# Sequence changes in a minibinder against a PPOX class enzyme

The target is a PPOX class probable F420-dependent enzyme from the Terrabacteria group.

Target sequence: MTEKATIPDEYKELLDAPVAILATNGPSGRPQVSAISFLYDAEDGLIKISLNDTRQKMKNLRRDPKCTLLIVDPQTPFRTLEIRADAEIQPDPDFSWCARIGQGKYNADFRVHDKPGETRSLVILHPKRVVGTDLRR

Starting binder sequence: SERELIKALISVASKLREKSKDPETKKALSEILSKLEELLKSGESDIGFVVLSVFATVIIAKEMGEQELLKELYVVLGG

Co-folded model of the target and the binder:
Amino acid sequence: MTEKATIPDEYKELLDAPVAILATNGPSGRPQVSAISFLYDAEDGLIKISLNDTRQKMKNLRRDPKCTLLIVDPQTPFRTLEIRADAEIQPDPDFSWCARIGQGKYNADFRVHDKPGETRSLVILHPKRVVGTDLRR
Amino acid sequence: SERELIKALISVASKLREKSKDPETKKALSEILSKLEELLKSGESDIGFVVLSVFATVIIAKEMGEQELLKELYVVLGG
């Protein structure tokens, strides 16, 4: 009965961070990591990511939804929030989620370099385990 | 891709270095640029350094109030 883990209140300020690290499982099972933008949607408490459907990260998640998001406190590398999750992928054919995340949180158009005809999907992270760490305490 | 992110980082970090008046910031950006340029030239991957460079460059750009440069990075980080 722990399909949804709760983010501890003392770590919720890290959800405003501009960048996180996403780990996905590559084709051989070897982990791949990248820096990525994300949104914490307070309405349902879930992290949402816009991805162009052509990305390796998207291919990885369609094959294996297990992933980890790591948020590092911008003020100190010793404070982190790790979210181990299963990804849910929803098409975003009108780009409304891409706009909500990109323009809404970052004041940026994430599609500036997308090629004509490329599509995007919304990736929703369903947390399985959440670990806050603060090595300074 | 990592290559596209490296190119964006070089572009943004170079402009931040030109605009910064703080010698410590200029020095940090020079070290970041030197390594990024080596990675771009060799084609080698160093995802740890690339991620570190993203964090450092975003922090510096925010402290300097460089919103347009931040947008350049955020576009590449936007999936």

Every structure and binding outcome here comes from prediction, and none is measured.

Round 1. Problem: Binder G78, in the C-terminal loop, hydrogen-bonds through its backbone to target R120. Does the G78→N variant retain less predicted affinity than the incumbent (the best design so far, initially the starting one)? Solution: Yes, it is predicted to retain less. N78 packs against target I36, S37, L51 and F110 and adds hydrogen bonds, but binder L77 and G79 lose their backbone bonds to target S37 and N52, respectively. The new bonds may not repay that loss.

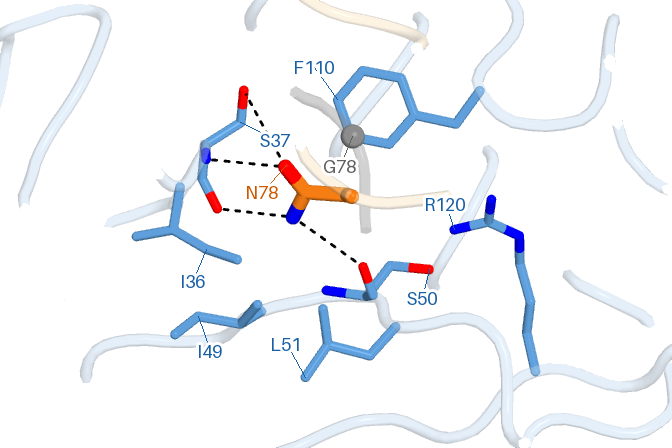
G78→N near target I36, S37 and F110, with the old side chain gray, the new one orange and target residues blue. The close-ups each come from a single predicted structure, whose polar contacts are dashed; the text counts only contacts that most of the models share.

Round 2. Problem: G78→W replaces the same binder glycine, bonded to target R120. True or false: the variant is predicted to bind less tightly than the incumbent. Solution: True; modelled binding is far weaker. No reliable pose emerges, perhaps because the bulky ring is hard to accommodate.

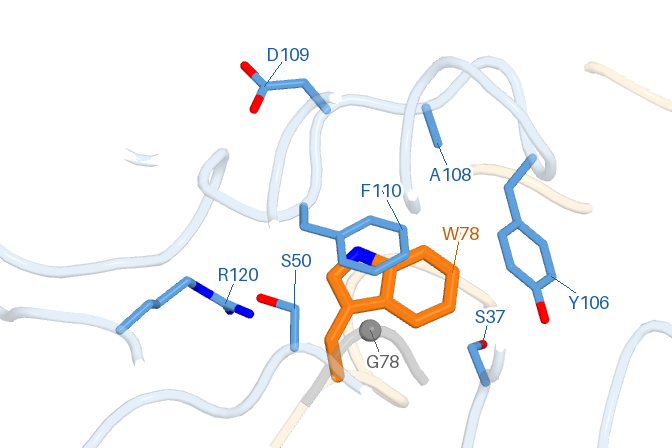
G78→W with target S37, Y106, F110 and R120.

Round 3. Problem: Binder L77, in helix 4, rests on target V19 and A35 and hydrogen-bonds through its backbone to target S37. Does L77→D disrupt the predicted association? Solution: Yes, severely. The variant cannot be placed with confidence, plausibly because a carboxylate is costly to bury against nonpolar side chains.

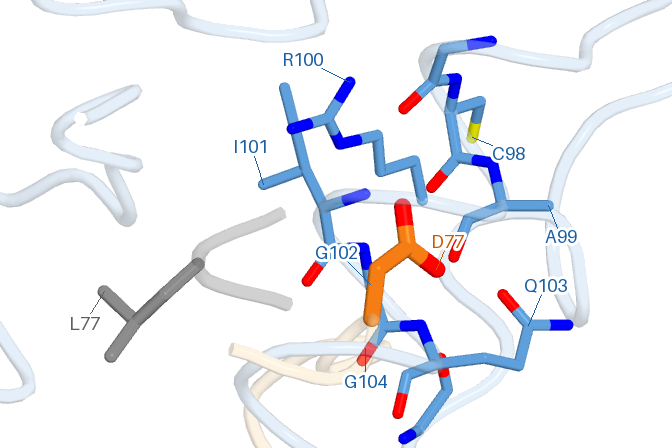
L77→D laid onto the earlier design's pose, with target W97 through G104 and A108.

Round 4. Problem: Binder Y74, in helix 4, touches target P18 and Y106. Does the Y74→L variant retain less predicted affinity than the incumbent? Solution: No, it is expected to retain about the same, and tyrosine stays. Leucine keeps target Y106 but loses P18, while binder I47 leaves target V33. An aromatic ring seems dispensable here.

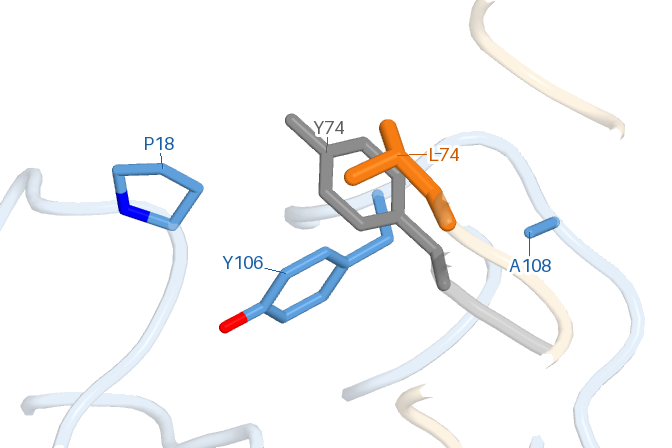
Y74→L with target P18, Y106 and A108.

Round 5. Problem: Binder I47, in helix 3, contacts target V33. True or false: the I47→L variant is predicted to bind less tightly than the incumbent. Solution: False; modelled binding is tighter, and it becomes the incumbent. Leucine reaches target I21 and S34 as well as V33, suggesting a fuller fit on this largely nonpolar strand surface.

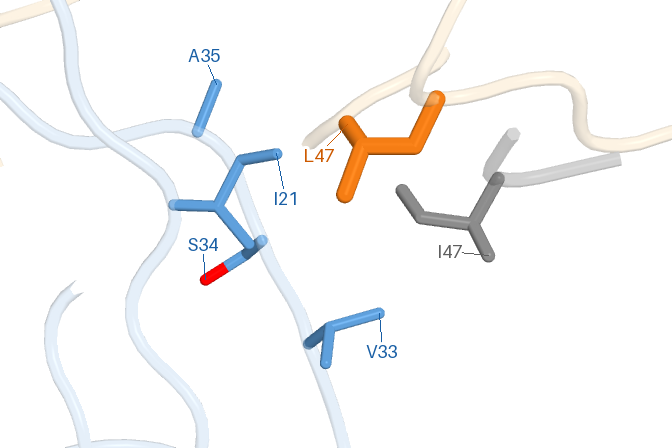
I47→L with target I21, V33, S34 and A35.

Round 6. Problem: Binder F55, in helix 3, lies against target P18, V19, V72 and P74, while binder Y74 touches target Y106. Does F55→W + Y74→Q disrupt the predicted association? Solution: Yes, greatly. W55 trades target V19 and V72 for A17, Q74 keeps target Y106, and binder V58 gains target P18. Tryptophan may fit poorly, or glutamine may be too polar, but their effects cannot be separated.

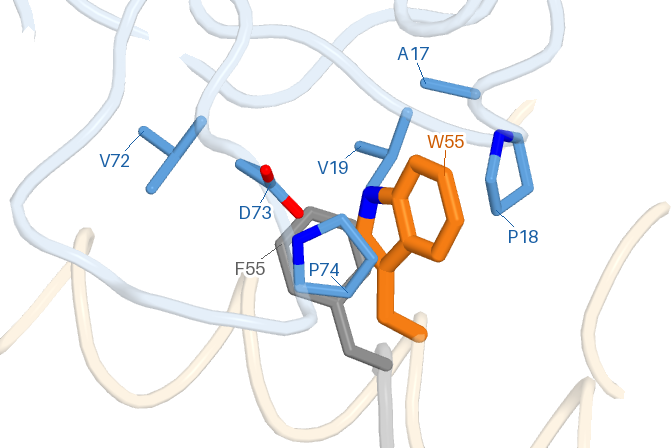
F55→W with target A17, P18, V19, V72 and P74.

Round 7. Problem: Binder L47 covers target I21, V33 and S34. Does the L47→K variant retain less predicted affinity than the incumbent? Solution: Yes, it is computed to retain far less. Lysine only grazes target V33, and the contacts of binder F55 shift. A charged side chain probably suits this hydrophobic patch poorly.

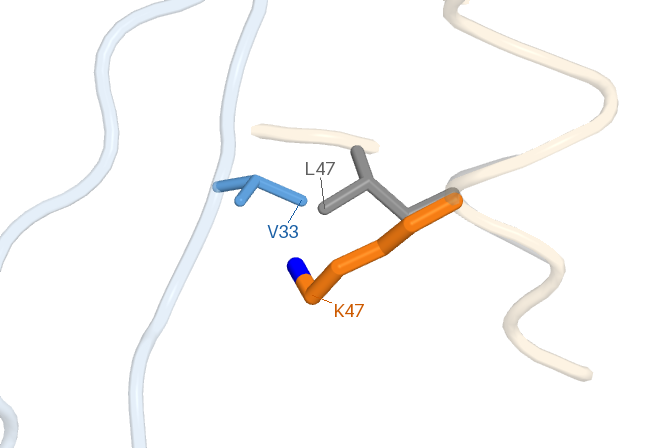
L47→K beside target V33, with the old binder laid onto the new pose.

Round 8. Problem: Binder L77 now touches target V19 and bonds to target S37. True or false: the L77→V variant is predicted to bind less tightly than the incumbent. Solution: True; expected binding is much weaker. Valine keeps the backbone bonds but meets target A35 and I36 instead of V19, and binder helix 3 rearranges its contacts. Leucine's longer reach or greater helical preference may matter.

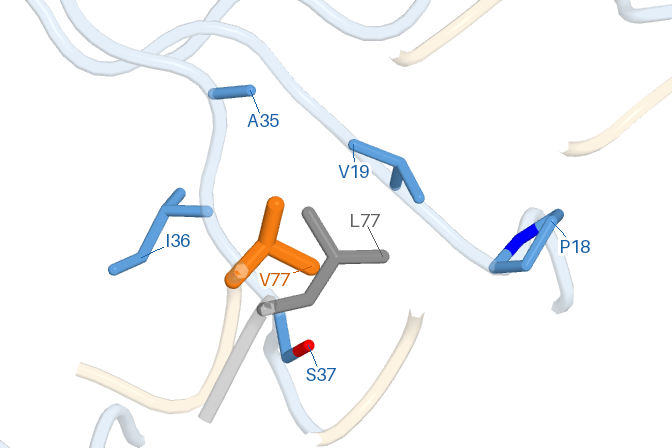
L77→V with target V19, A35, I36 and S37.

Round 9. Problem: Binder L47 contacts target I21, V33 and S34, while binder L52, also in helix 3, has no steady partner. Does L47→I + L52→R disrupt the predicted association? Solution: No, modelled association is promoted, and both replacements carry forward. I47 meets target I21, S34 and A35, and R52 makes no lasting contact. This incumbent differs from the start only by L52→R, which points to a benefit from arginine that its contacts do not explain.

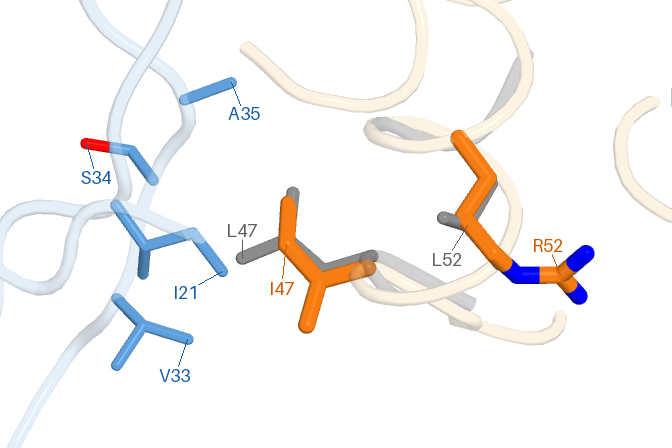
L47→I + L52→R with target I21, V33, S34 and A35.

Round 10. Problem: Binder F55 sits against target P18, V19, V72 and P74. Does the F55→N variant retain less predicted affinity than the incumbent? Solution: No, it is predicted to hold more, and it takes over as incumbent. Asparagine keeps only target P74, and binder V75 loses target H113. However, binder V51, V58 and I59 gain target V19, P18 and P74, respectively. The smaller residue may let its helix settle closer.

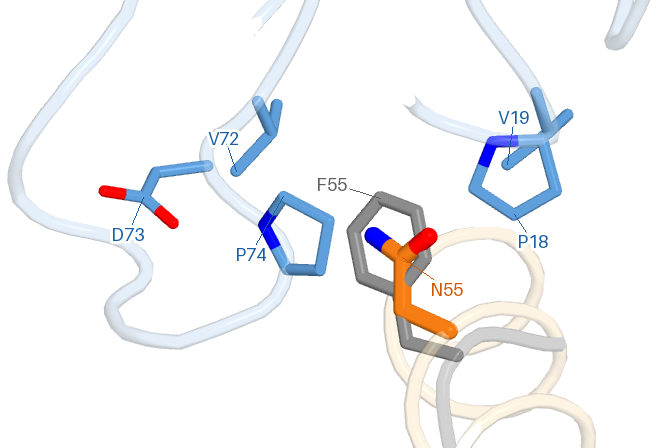
F55→N with target P18, V19, V72 and P74.

Round 11. Problem: Binder G78 still bonds through its backbone to target R120. True or false: the G78→F variant is predicted to bind less tightly than the incumbent. Solution: True; computed binding is weaker. Phenylalanine keeps that bond and touches target R55, F110 and H113, but binder L77 loses target A35. Glycine's small size or flexibility may help seat the tail.

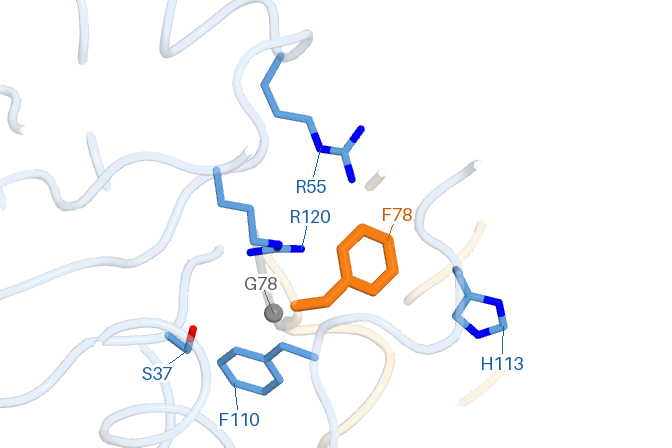
G78→F with target R55, F110, H113 and R120.

Round 12. Problem: Binder I47 now spans target I21, V33, S34 and A35. Does I47→V disrupt the predicted association? Solution: No, it is essentially unaffected, and isoleucine stays. Both V47 and binder L77 lose target A35, but the remaining nonpolar packing apparently suffices.

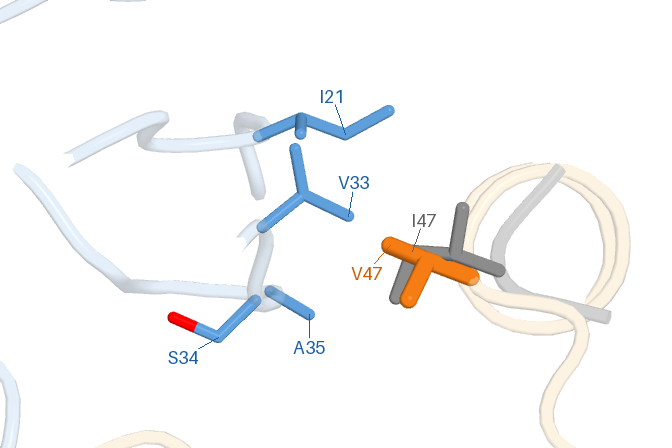
I47→V with target I21, V33, S34 and A35.

Round 13. Problem: Binder K71, in helix 4, leans on target N107. Does the K71→R variant retain less predicted affinity than the incumbent? Solution: No, modelled affinity is about the same, so lysine remains. Arginine keeps the contact and adds a hydrogen bond to the backbone of target N107, which may merely replace a bond to water.

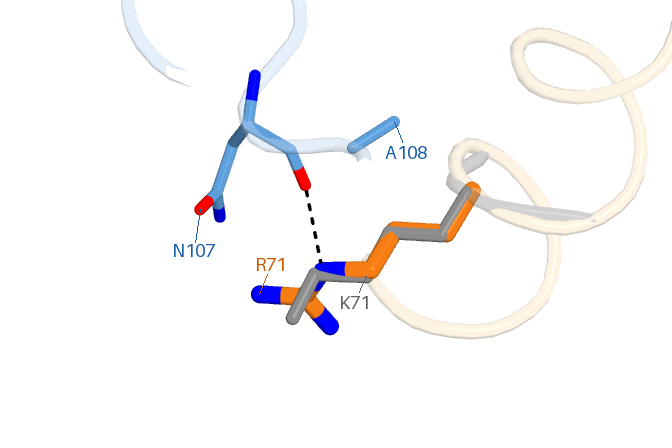
K71→R with target N107 and A108.

Round 14. Problem: G78→W returns in the current incumbent, where the glycine bonds to target R120. True or false: the variant is predicted to bind less tightly. Solution: True; it is expected to bind more weakly. Tryptophan keeps the bond and reaches target F110 and H113, but binder Y74 loses target P18 and binder L77 loses target A35. Added bulk seems to unsettle its neighbors.

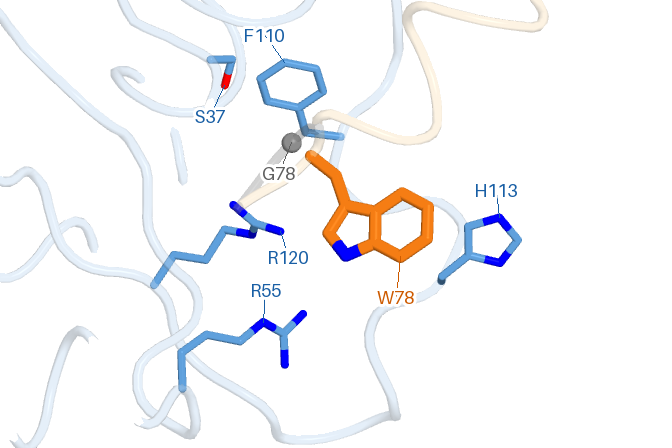
G78→W with target S37, F110, H113 and R120.

Round 15. Problem: The binder's last residue, G79, hydrogen-bonds through its backbone to target N52 and R55. Does G79→Q disrupt the predicted association? Solution: No, it is about unchanged, and glycine stays. Q79 touches target H113, and its backbone bonds to target R55 and R120. Binder L77 exchanges its bonds to target S37 for packing against I36 and S37. These gains and losses may cancel.

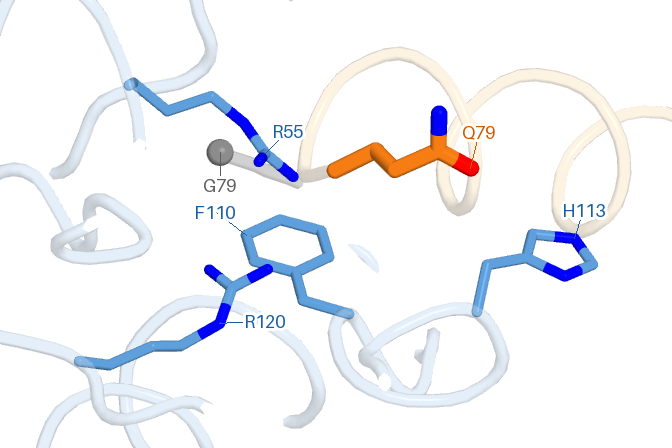
G79→Q with target R55, H113 and R120, the old binder laid onto the new pose.

Round 16. Problem: Binder Y74 contacts target P18 and Y106. Does the Y74→W variant retain less predicted affinity than the incumbent? Solution: No, computed affinity is roughly equal, and the incumbent stands. Tryptophan adds target A108, and binder V75 regains target H113, while binder V51 loses target V19. The larger ring seems to redistribute packing without net benefit.

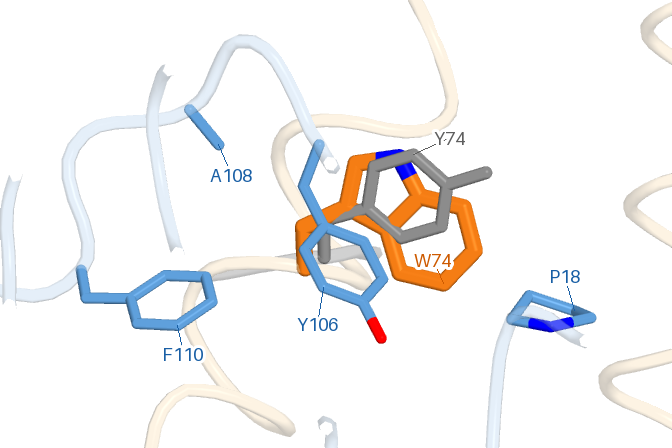
Y74→W with target P18, Y106, A108 and F110.

The best design is the incumbent from round 10, carrying L52→R + F55→N, and its predicted binding is far better than at the start.

Final binder sequence: SERELIKALISVASKLREKSKDPETKKALSEILSKLEELLKSGESDIGFVVRSVNATVIIAKEMGEQELLKELYVVLGG

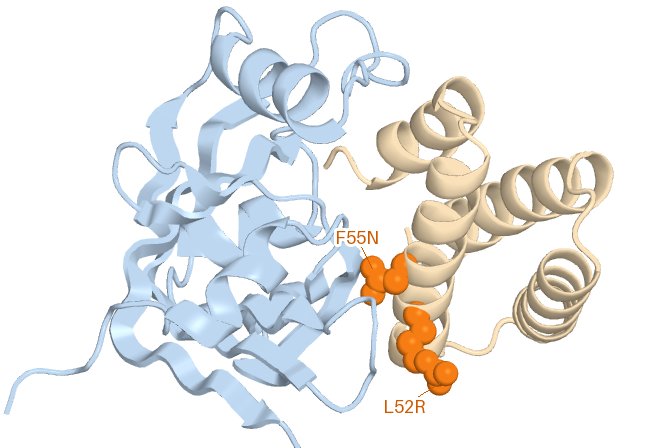
The final complex, with the target pale blue, the binder pale orange and the side chains of L52→R + F55→N as orange spheres.

The predictions favor a nonpolar face on binder helix 3. I47, V51 and V54 cover the target surface formed by V19, I21 and V33 through A35, while V58 and I59 meet target P18 and P74. Binder position 47 accepts isoleucine, leucine or valine, but lysine fares badly. At binder position 55, asparagine does better than phenylalanine despite touching less, and arginine is favored at 52 without any steady contact.

In binder helix 4, the predictions favor leucine at 77, against target V19 and A35 with its backbone bonded to S37, and strongly disfavor aspartate or valine. Other binder positions are more forgiving: 71 accepts arginine, 74 leucine or tryptophan, and the terminal 79 glutamine, though F55→W + Y74→Q is a pairing to avoid. The tail's backbone bonds to target N52, R55 and R120, and binder position 78 is best left as glycine, since every larger residue tried there lowers predicted affinity, even when it adds contacts.